The surface this nanobody covers on 7,8-dihydroneopterin aldolase from Gammaproteobacteria centres on a short, largely polar loop and the helices on either side of it. Glutamates and lysines line those helices, with a methionine and a nearby tyrosine offering nonpolar surface among them. All structures here are computed, and each effect on binding is judged from a modelled interface rather than measured.

Target sequence: MTQDIVFIEALKVDTVIGVYEWEKTIQQTLQFDVEMRTDTRQAAQIDDLSKTVDYAEVADDIVSLAKENQVELIETVAEMVAKKVLADYPVESIKIKLRKLGAVASTKSVGVIIERNKHSYE

Starting nanobody: QVQLVESGGGVVQPGRSLRLSCAASGSISSLLTVGWYRQAPGKQRELVASINTVYGTTNYADSVKGRFTISRDNSKNTMYLQMNSLKPEDTAVYYCYAGGGNAKLLETKGAKVYWGQGTQVTVSS

Structure prediction before any mutation:
């Protein structure tokens, strides 16, 4: 079991998200913090990107998922991201903190934190 | 970018079965929902069945529950609609779709949606 983490911090994406009709007419900013458990030692031993997580590609996938899927719940977005990353990258588990900035007037943000592994979508 | 091609439509007698197929050219794994809509003459396009791509959960219109079954074969990038116990009121053009929201995407503007060309299903005696 690896202790190593590859991470993405504060990735912002503007998209349509929410259950209310007014939300469906504007864009809102989602912010992702992602931690991906993976063994980084093999990649480091031979300096080989194919042996680790390409965080730039992961970030691009997150942006594409959030923009292509204009859904009501941020939970749905988080699940889609988790499933995609676990399927396409050498990631044992993923933790996602997804915030909806400015959604509730009296808060800094609201959001969800999920943790998933390869068995979560069997 | 994504193209959807339906097949399997036709003319059948009431009580018979048909199986529709929808082959995708391109990845639909990044889209939340795949499924089937239908449109009868003079009526609005209505949802028939859908699959949530995250957990594989299915949803059916009340009018087809117990008679129709949606499935997919990810290895062939193809989804199916098995239509049993067909009735005259099932007569419609059936459209395959893949989209970036829930099954109400036609009413929510801005979401990405891909449609097939449609295949005619006619149920008549």
């Amino acid at each position: 079991m690896t202790q190593d983490i590859v991470f993405i911090e504060a990735l912002k994406v503007d998209t349509v998200i929410g259950v209310y009709e007014w939300e469906k007419t504007i864009q809102q900013t989602l912010q992702f913090d992602v931690e991906m458990r993976t063994d980084t030692r093999q990649a480091a031993q031979i300096d080989d990107l194919s042996k680790t997580v390409d965080y730039a590609e992961v970030a691009d996938d997150i942006v594409s998922l959030a923009k292509e899927n204009q859904v009501e719940l941020i939970e749905t977005v988080a699940e889609m991201v988790a499933k995609k990353v676990l399927a396409d990258y050498p990631v044992e588990s993923i933790k996602i903190k997804l915030r909806k900035l400015g959604a509730v007037a009296s808060t800094k943000s609201v959001g969800v934190i999920i943790e998933r592994n390869k068995h979560s979508y069997e | 970018q994504v193209q959807l091609v339906e097949s399997g439509g036709g003319v059948v007698q009431p009580g018979r079965s048909l199986r529709l197929s929808c082959a995708a050219s391109g990845s639909i794994s990044s889209l939340l929902t795949v499924g089937w809509y239908r449109q009868a003459p003079g009526k609005q396009r209505e949802l028939v069945a859908s699959i949530n791509t995250v957990y594989g959960t299915t949803n059916y219109a009340d009018s087809v529950k117990g008679r129709f079954t949606i499935s997919r074969d990810n290895s062939k990038n193809t989804m199916y609609l098995q239509m049993n116990s067909l009735k005259p009121e099932d007569t419609a053009v059936y459209y395959c779709y893949a989209g970036g929201g829930n099954a109400k995407l036609l009413e929510t503007k801005g979401a990405k949606v891909y449609w097939g060309q449609g295949t005619q299903v006619t149920v008549s005696s």

At the start, the binder's CDR1 meets target residues E68, N69, T76 and M80. CDR2 lies against the target's E79, M80, K83 and Y121, and CDR3 reaches its E68 and Q70. Each candidate is built on the running best and compared with it.

The first candidate, T53Y in CDR2, scores level with the starting design. Threonine makes a backbone hydrogen bond to target K83, which tyrosine keeps while laying its ring against target M80 and K83. Added contact does not always bring a predicted gain, and the substitution is set aside.

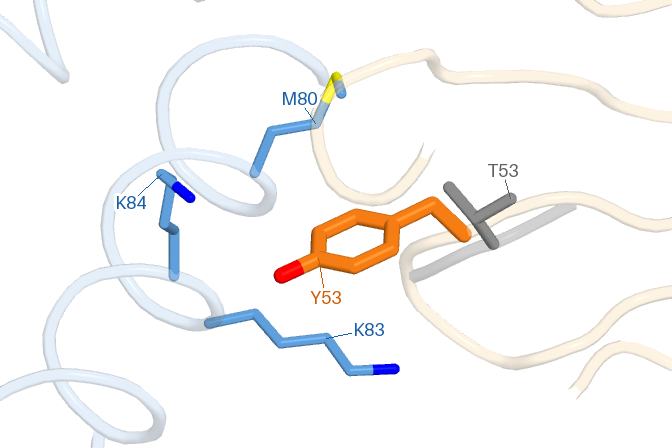
T53Y is shown near target M80, K83 and K84, with the old side chain gray, the new one orange and target residues blue. Here and below, any dashes link polar atoms that lie close in one sampled model; the text counts only contacts that most of the models share.

G100S in CDR3 is expected to hurt badly. The glycine forms a backbone-to-backbone hydrogen bond with target Q70, whereas the serine variant cannot be placed reliably on the target. Such a close approach may leave little room for a side chain, so glycine stays.

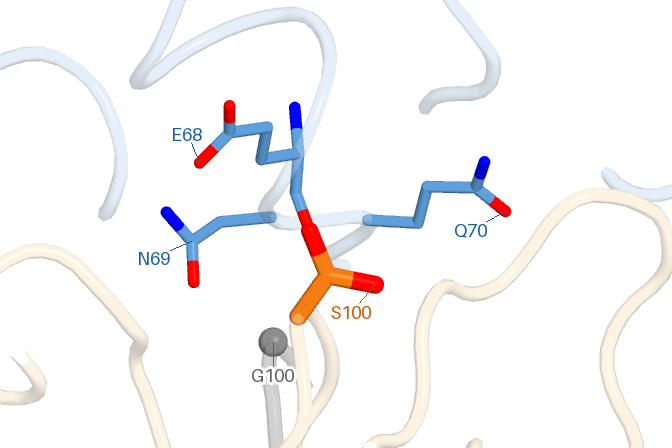
G100S appears beside target E68, N69 and Q70.

Combining L32H in CDR1 with G99L, G100A and K112V in CDR3 makes the modelled interface deteriorate sharply. In the running best, binder L32 rests on target T76 and M80, G99 grazes target N69, G100 bonds to target Q70, and K112 leans on target E68. The candidate has no dependable pose. A more polar residue at 32 and crowding at the glycines are plausible causes, but they cannot be separated.

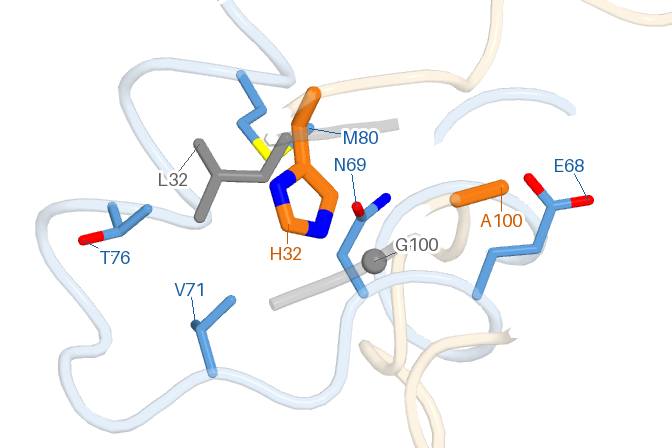
L32H and G100A are overlaid on the earlier pose, near target E68, N69, V71, T76 and M80.

V54H in CDR2 scores far below the starting design. Valine sits against target M80 and Y121 and bonds through its backbone to target K83, while histidine yields no trustworthy arrangement. A larger, polar ring probably suits this nonpolar patch poorly.

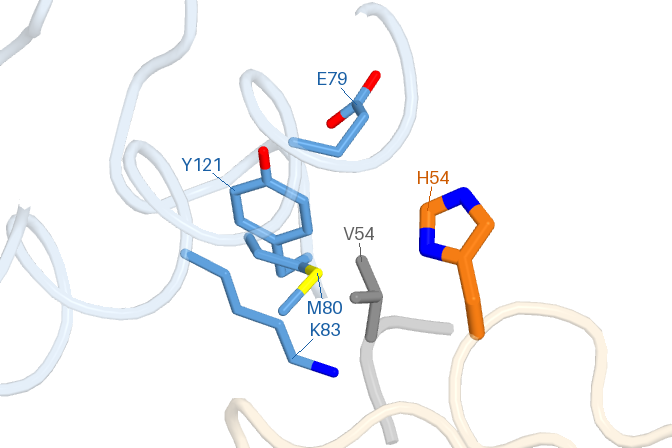
V54H is drawn among target E79, M80, K83 and Y121.

With G110D in CDR3, the modelled interface improves. Glycine's backbone hydrogen bond to target Q70 gives way to aspartate packing against target K67, and binder G100 and A111 also lose their bonds to Q70. Bringing a negative charge near a lysine may repay those losses, although no salt bridge is seen. This candidate becomes the running best.

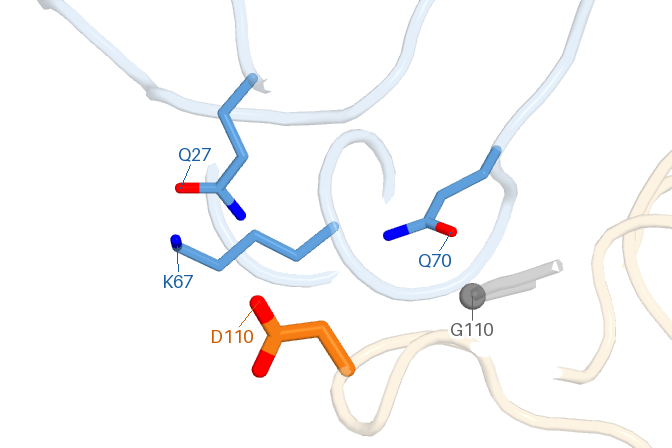
G110D is shown with target Q27, K67 and Q70, the old binder superimposed on the new pose.

The next candidate carries L31E and L32S in CDR1, T53S in CDR2 and T108M in CDR3, and it underperforms heavily in silico. Beforehand, binder L32 nestles against target V71, T76 and M80, and T53 has its backbone bond to target K83. Binder L31 only brushes target N69 and M80, as T108 does target V16 and Q70. The new contacts are too uncertain to read. Stripping both leucines from CDR1 may be the problem, but no substitution is tested alone.

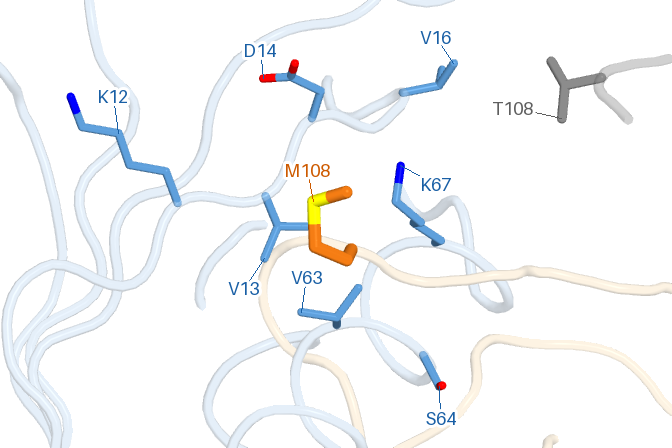
T108M is overlaid on the earlier pose, with target residues including D14, V16, S64 and K67.

S30N and L31Y in CDR1, T53Y in CDR2 and T108R in CDR3 together outperform the running best in silico. Binder N30 keeps serine's backbone bond to target N69 and adds a hydrogen bond to target K84. Binder Y31 hydrogen-bonds to target E68, where leucine had made little contact, and Y53 adds packing on target K83. Unlike the short threonine, binder R108 reaches target E21 for a salt bridge and lies along target K24.

Elsewhere, binder L105 settles onto target V71 and E72, while D110 leaves target K67. Longer side chains appear to reach polar partners around the edge of the site, though the credit belongs to the group. All four substitutions are carried forward with G110D.

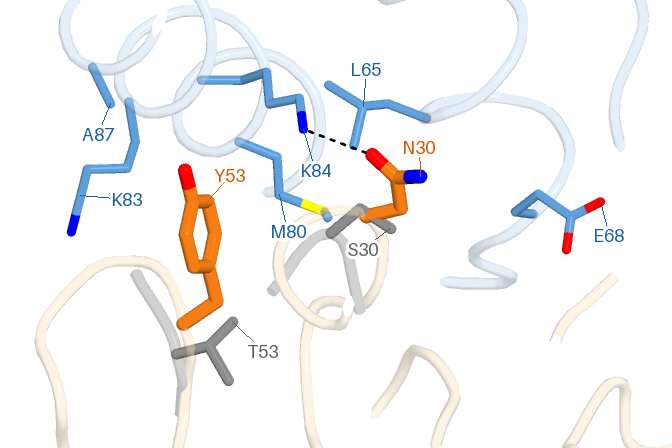
S30N and T53Y are pictured with target L65, E68, M80, K83, K84 and A87.

V54I in CDR2 leaves the modelled interface about as good as before. Isoleucine covers target E79, M80 and Y121 as valine does and keeps the backbone bond to target K83, while binder N30 switches its hydrogen bond from target K84 to S64. The patch seems to tolerate a slightly larger aliphatic residue, but the running best is unchanged.

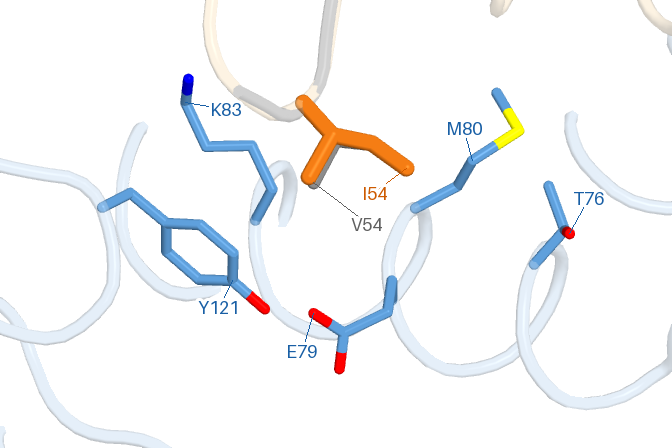
V54I is seen against target T76, E79, M80, K83 and Y121.

G100S, tried on this newer background, scores below the running best. Here glycine only skims target N69, Q70 and V71, whereas serine presses on N69 and Q70 and hydrogen-bonds to the Q70 backbone. Meanwhile binder Y31, G101 and N102 lose their bonds to target E68, Q70 and E72, respectively, and binder R108 comes close to the like charge of target K24. Serine seems to gain its contacts by disturbing others, and it is dropped.

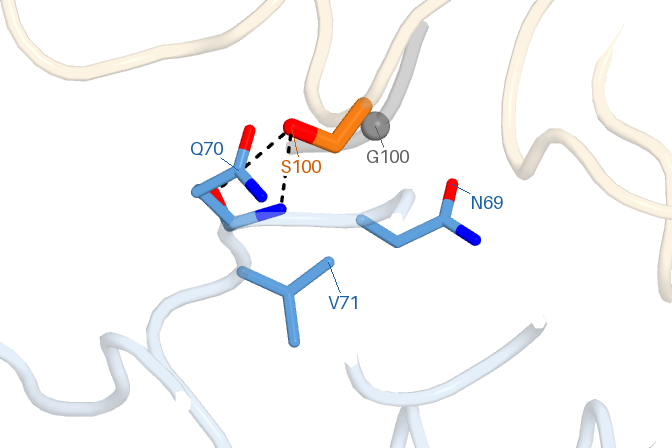
G100S is shown alongside target N69, Q70 and V71.

The CDR1 pair N30T and L32W is expected to hurt severely. Both original residues make backbone bonds to target N69, with asparagine also bonding to target K84 and leucine fitting against target T76 and M80. No credible pose emerges for the pair. Tryptophan may be too bulky for leucine's place, and threonine may fail to reach the lysine.

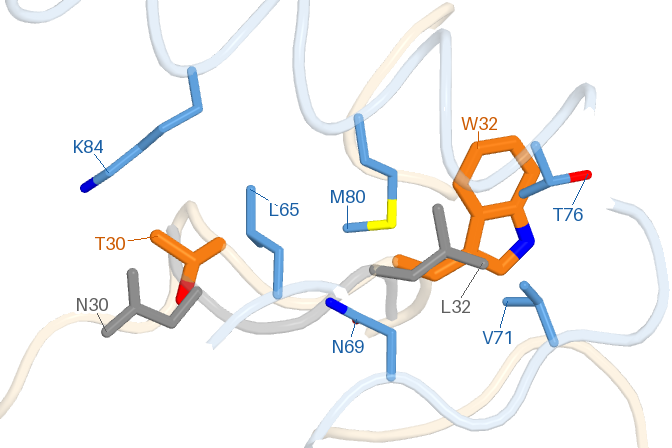
L32W and N30T appear with target L65, N69, V71, T76, M80 and K84.

Y31N in CDR1 with D110N in CDR3 scores far below the running best. The tyrosine had hydrogen-bonded to target E68, while the aspartate had only glancing contact with target K24 and Q70. With no reliable placement for the variant, the loss of the aromatic ring, the negative charge or both could be responsible.

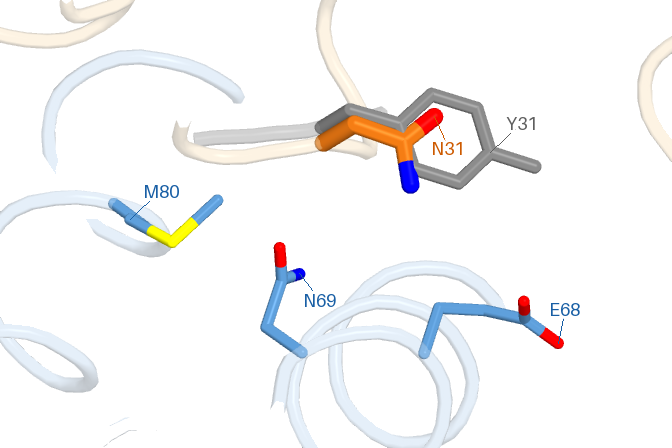
Y31N is drawn near target E68, N69 and M80.

Under K112P in CDR3, the modelled interface deteriorates. Lysine lies against target E68, and proline touches both E68 and Q70. However, binder K104 loses a salt bridge to target E72, and binder Y31 and G101 lose their bonds to target E68 and Q70. Proline restricts the backbone and lacks an amide hydrogen, so it may distort the loop. It is not kept.

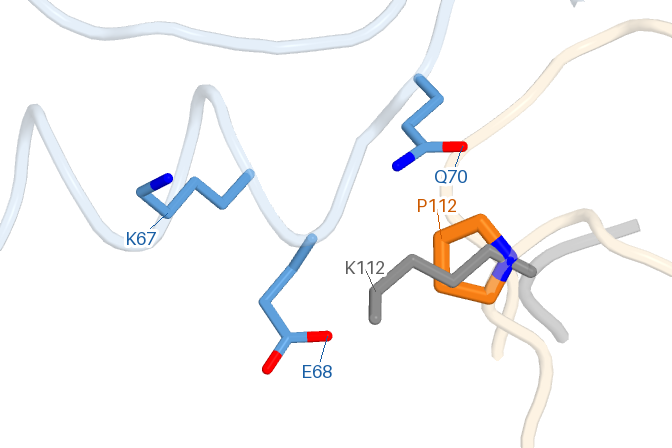
K112P is pictured beside target K67, E68 and Q70.

Pairing Y31N in CDR1 with G100I in CDR3 gives a candidate that greatly underperforms in silico. It removes the tyrosine that bonds to target E68 and puts a branched side chain where glycine skirts target N69, Q70 and V71. Its pose is unresolved. Crowding at 100 would fit the serine results, but Y31N may contribute too.

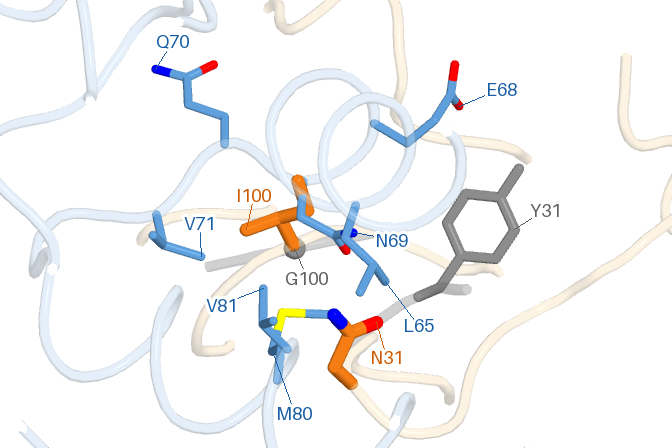
Y31N and G100I are overlaid on the earlier pose, with target residues including E68, N69, Q70, V71 and M80.

L32N in CDR1 together with G101V in CDR3 is expected to hurt. Asparagine preserves the backbone bond to target N69 and the contact with M80, but trades target T76 for V71. Valine loses glycine's backbone pairing with target Q70 and scarcely meets it. Binder K112 gains a salt bridge to target E68, while Y31 loses its bond there and L105 leaves target V71. Poorer nonpolar packing or a displaced CDR3 could explain the result, and the running best stands.

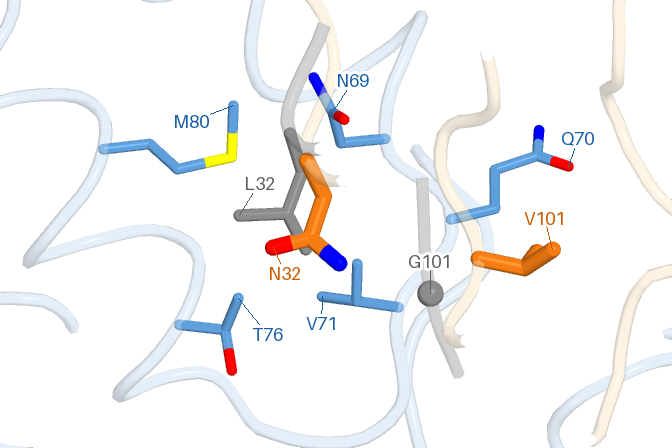
L32N and G101V are shown among target N69, Q70, V71, T76 and M80.

With V54I in CDR2 and K112I in CDR3, the candidate scores above the running best. Binder I54 keeps valine's contacts, and I112 extends lysine's packing on target E68 to Q70. Binder Y53 gains contact with target M80 and a hydrogen bond to the backbone of target K84, while binder G100 takes over from G101 in pairing with the target Q70 backbone. The hydrogen bonds from binder S29 to target K84 and from binder Y31 to target E68 disappear, so neither seems essential.

Because V54I alone makes no clear difference, the gain probably comes from K112I or from the combination. Proline at 112 touches the same target residues and fares worse, so those contacts alone do not explain it. Both substitutions are kept.

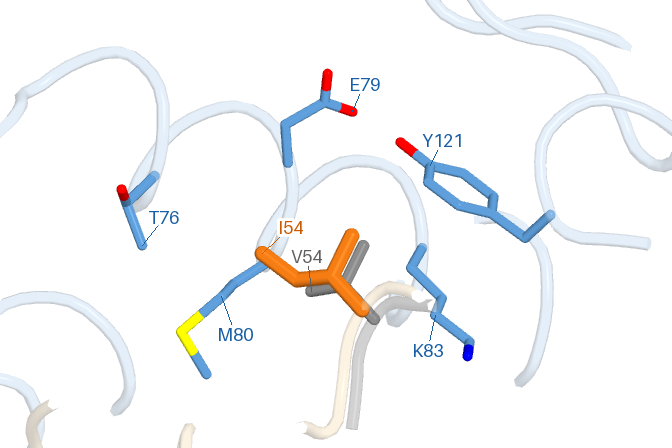
V54I is displayed with target T76, E79, M80, K83 and Y121.

This candidate is the overall best. It carries S30N, L31Y, T53Y, V54I, T108R, G110D and K112I, has a confidently modelled interface, and far outperforms the start in silico.

Final nanobody: QVQLVESGGGVVQPGRSLRLSCAASGSISNYLTVGWYRQAPGKQRELVASINYIYGTTNYADSVKGRFTISRDNSKNTMYLQMNSLKPEDTAVYYCYAGGGNAKLLERKDAIVYWGQGTQVTVSS

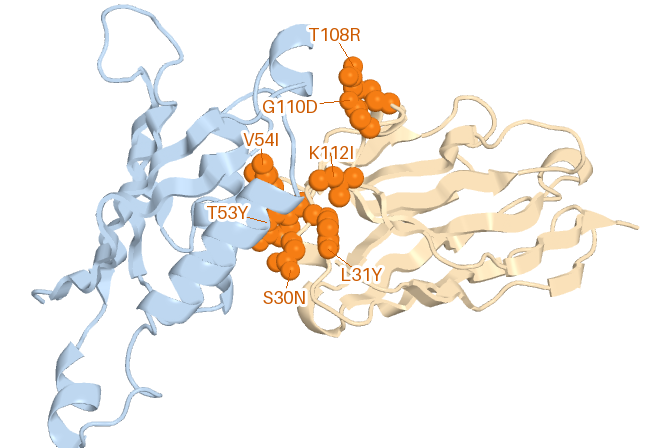
The whole final complex has the target in pale blue, the binder in pale orange and the side chains that differ from the start as orange spheres.

For this target, the predictions favor aliphatic side chains of moderate size around its M80: leucine at binder position 32, which also meets target T76, and valine or isoleucine at 54, beside target E79 and Y121. They favor glycine at binder position 100, and probably 101, where CDR3 pairs with the backbone of target Q70. Aspartate is preferred to glycine at 110, and isoleucine at 112 suits the surface of target E68 and Q70, at least alongside binder I54. Around the edge, the favored binder residues are supported only as a group: N30 bonding to target K84, Y31 against target E68, Y53 over target M80 and K83, and R108 paired with target E21.

The predictions argue against histidine at 54, a side chain at 100 and proline at 112. Less directly, since the evidence comes from combined substitutions, they also discourage polar or very bulky residues at 32 and asparagine or glutamate at 31.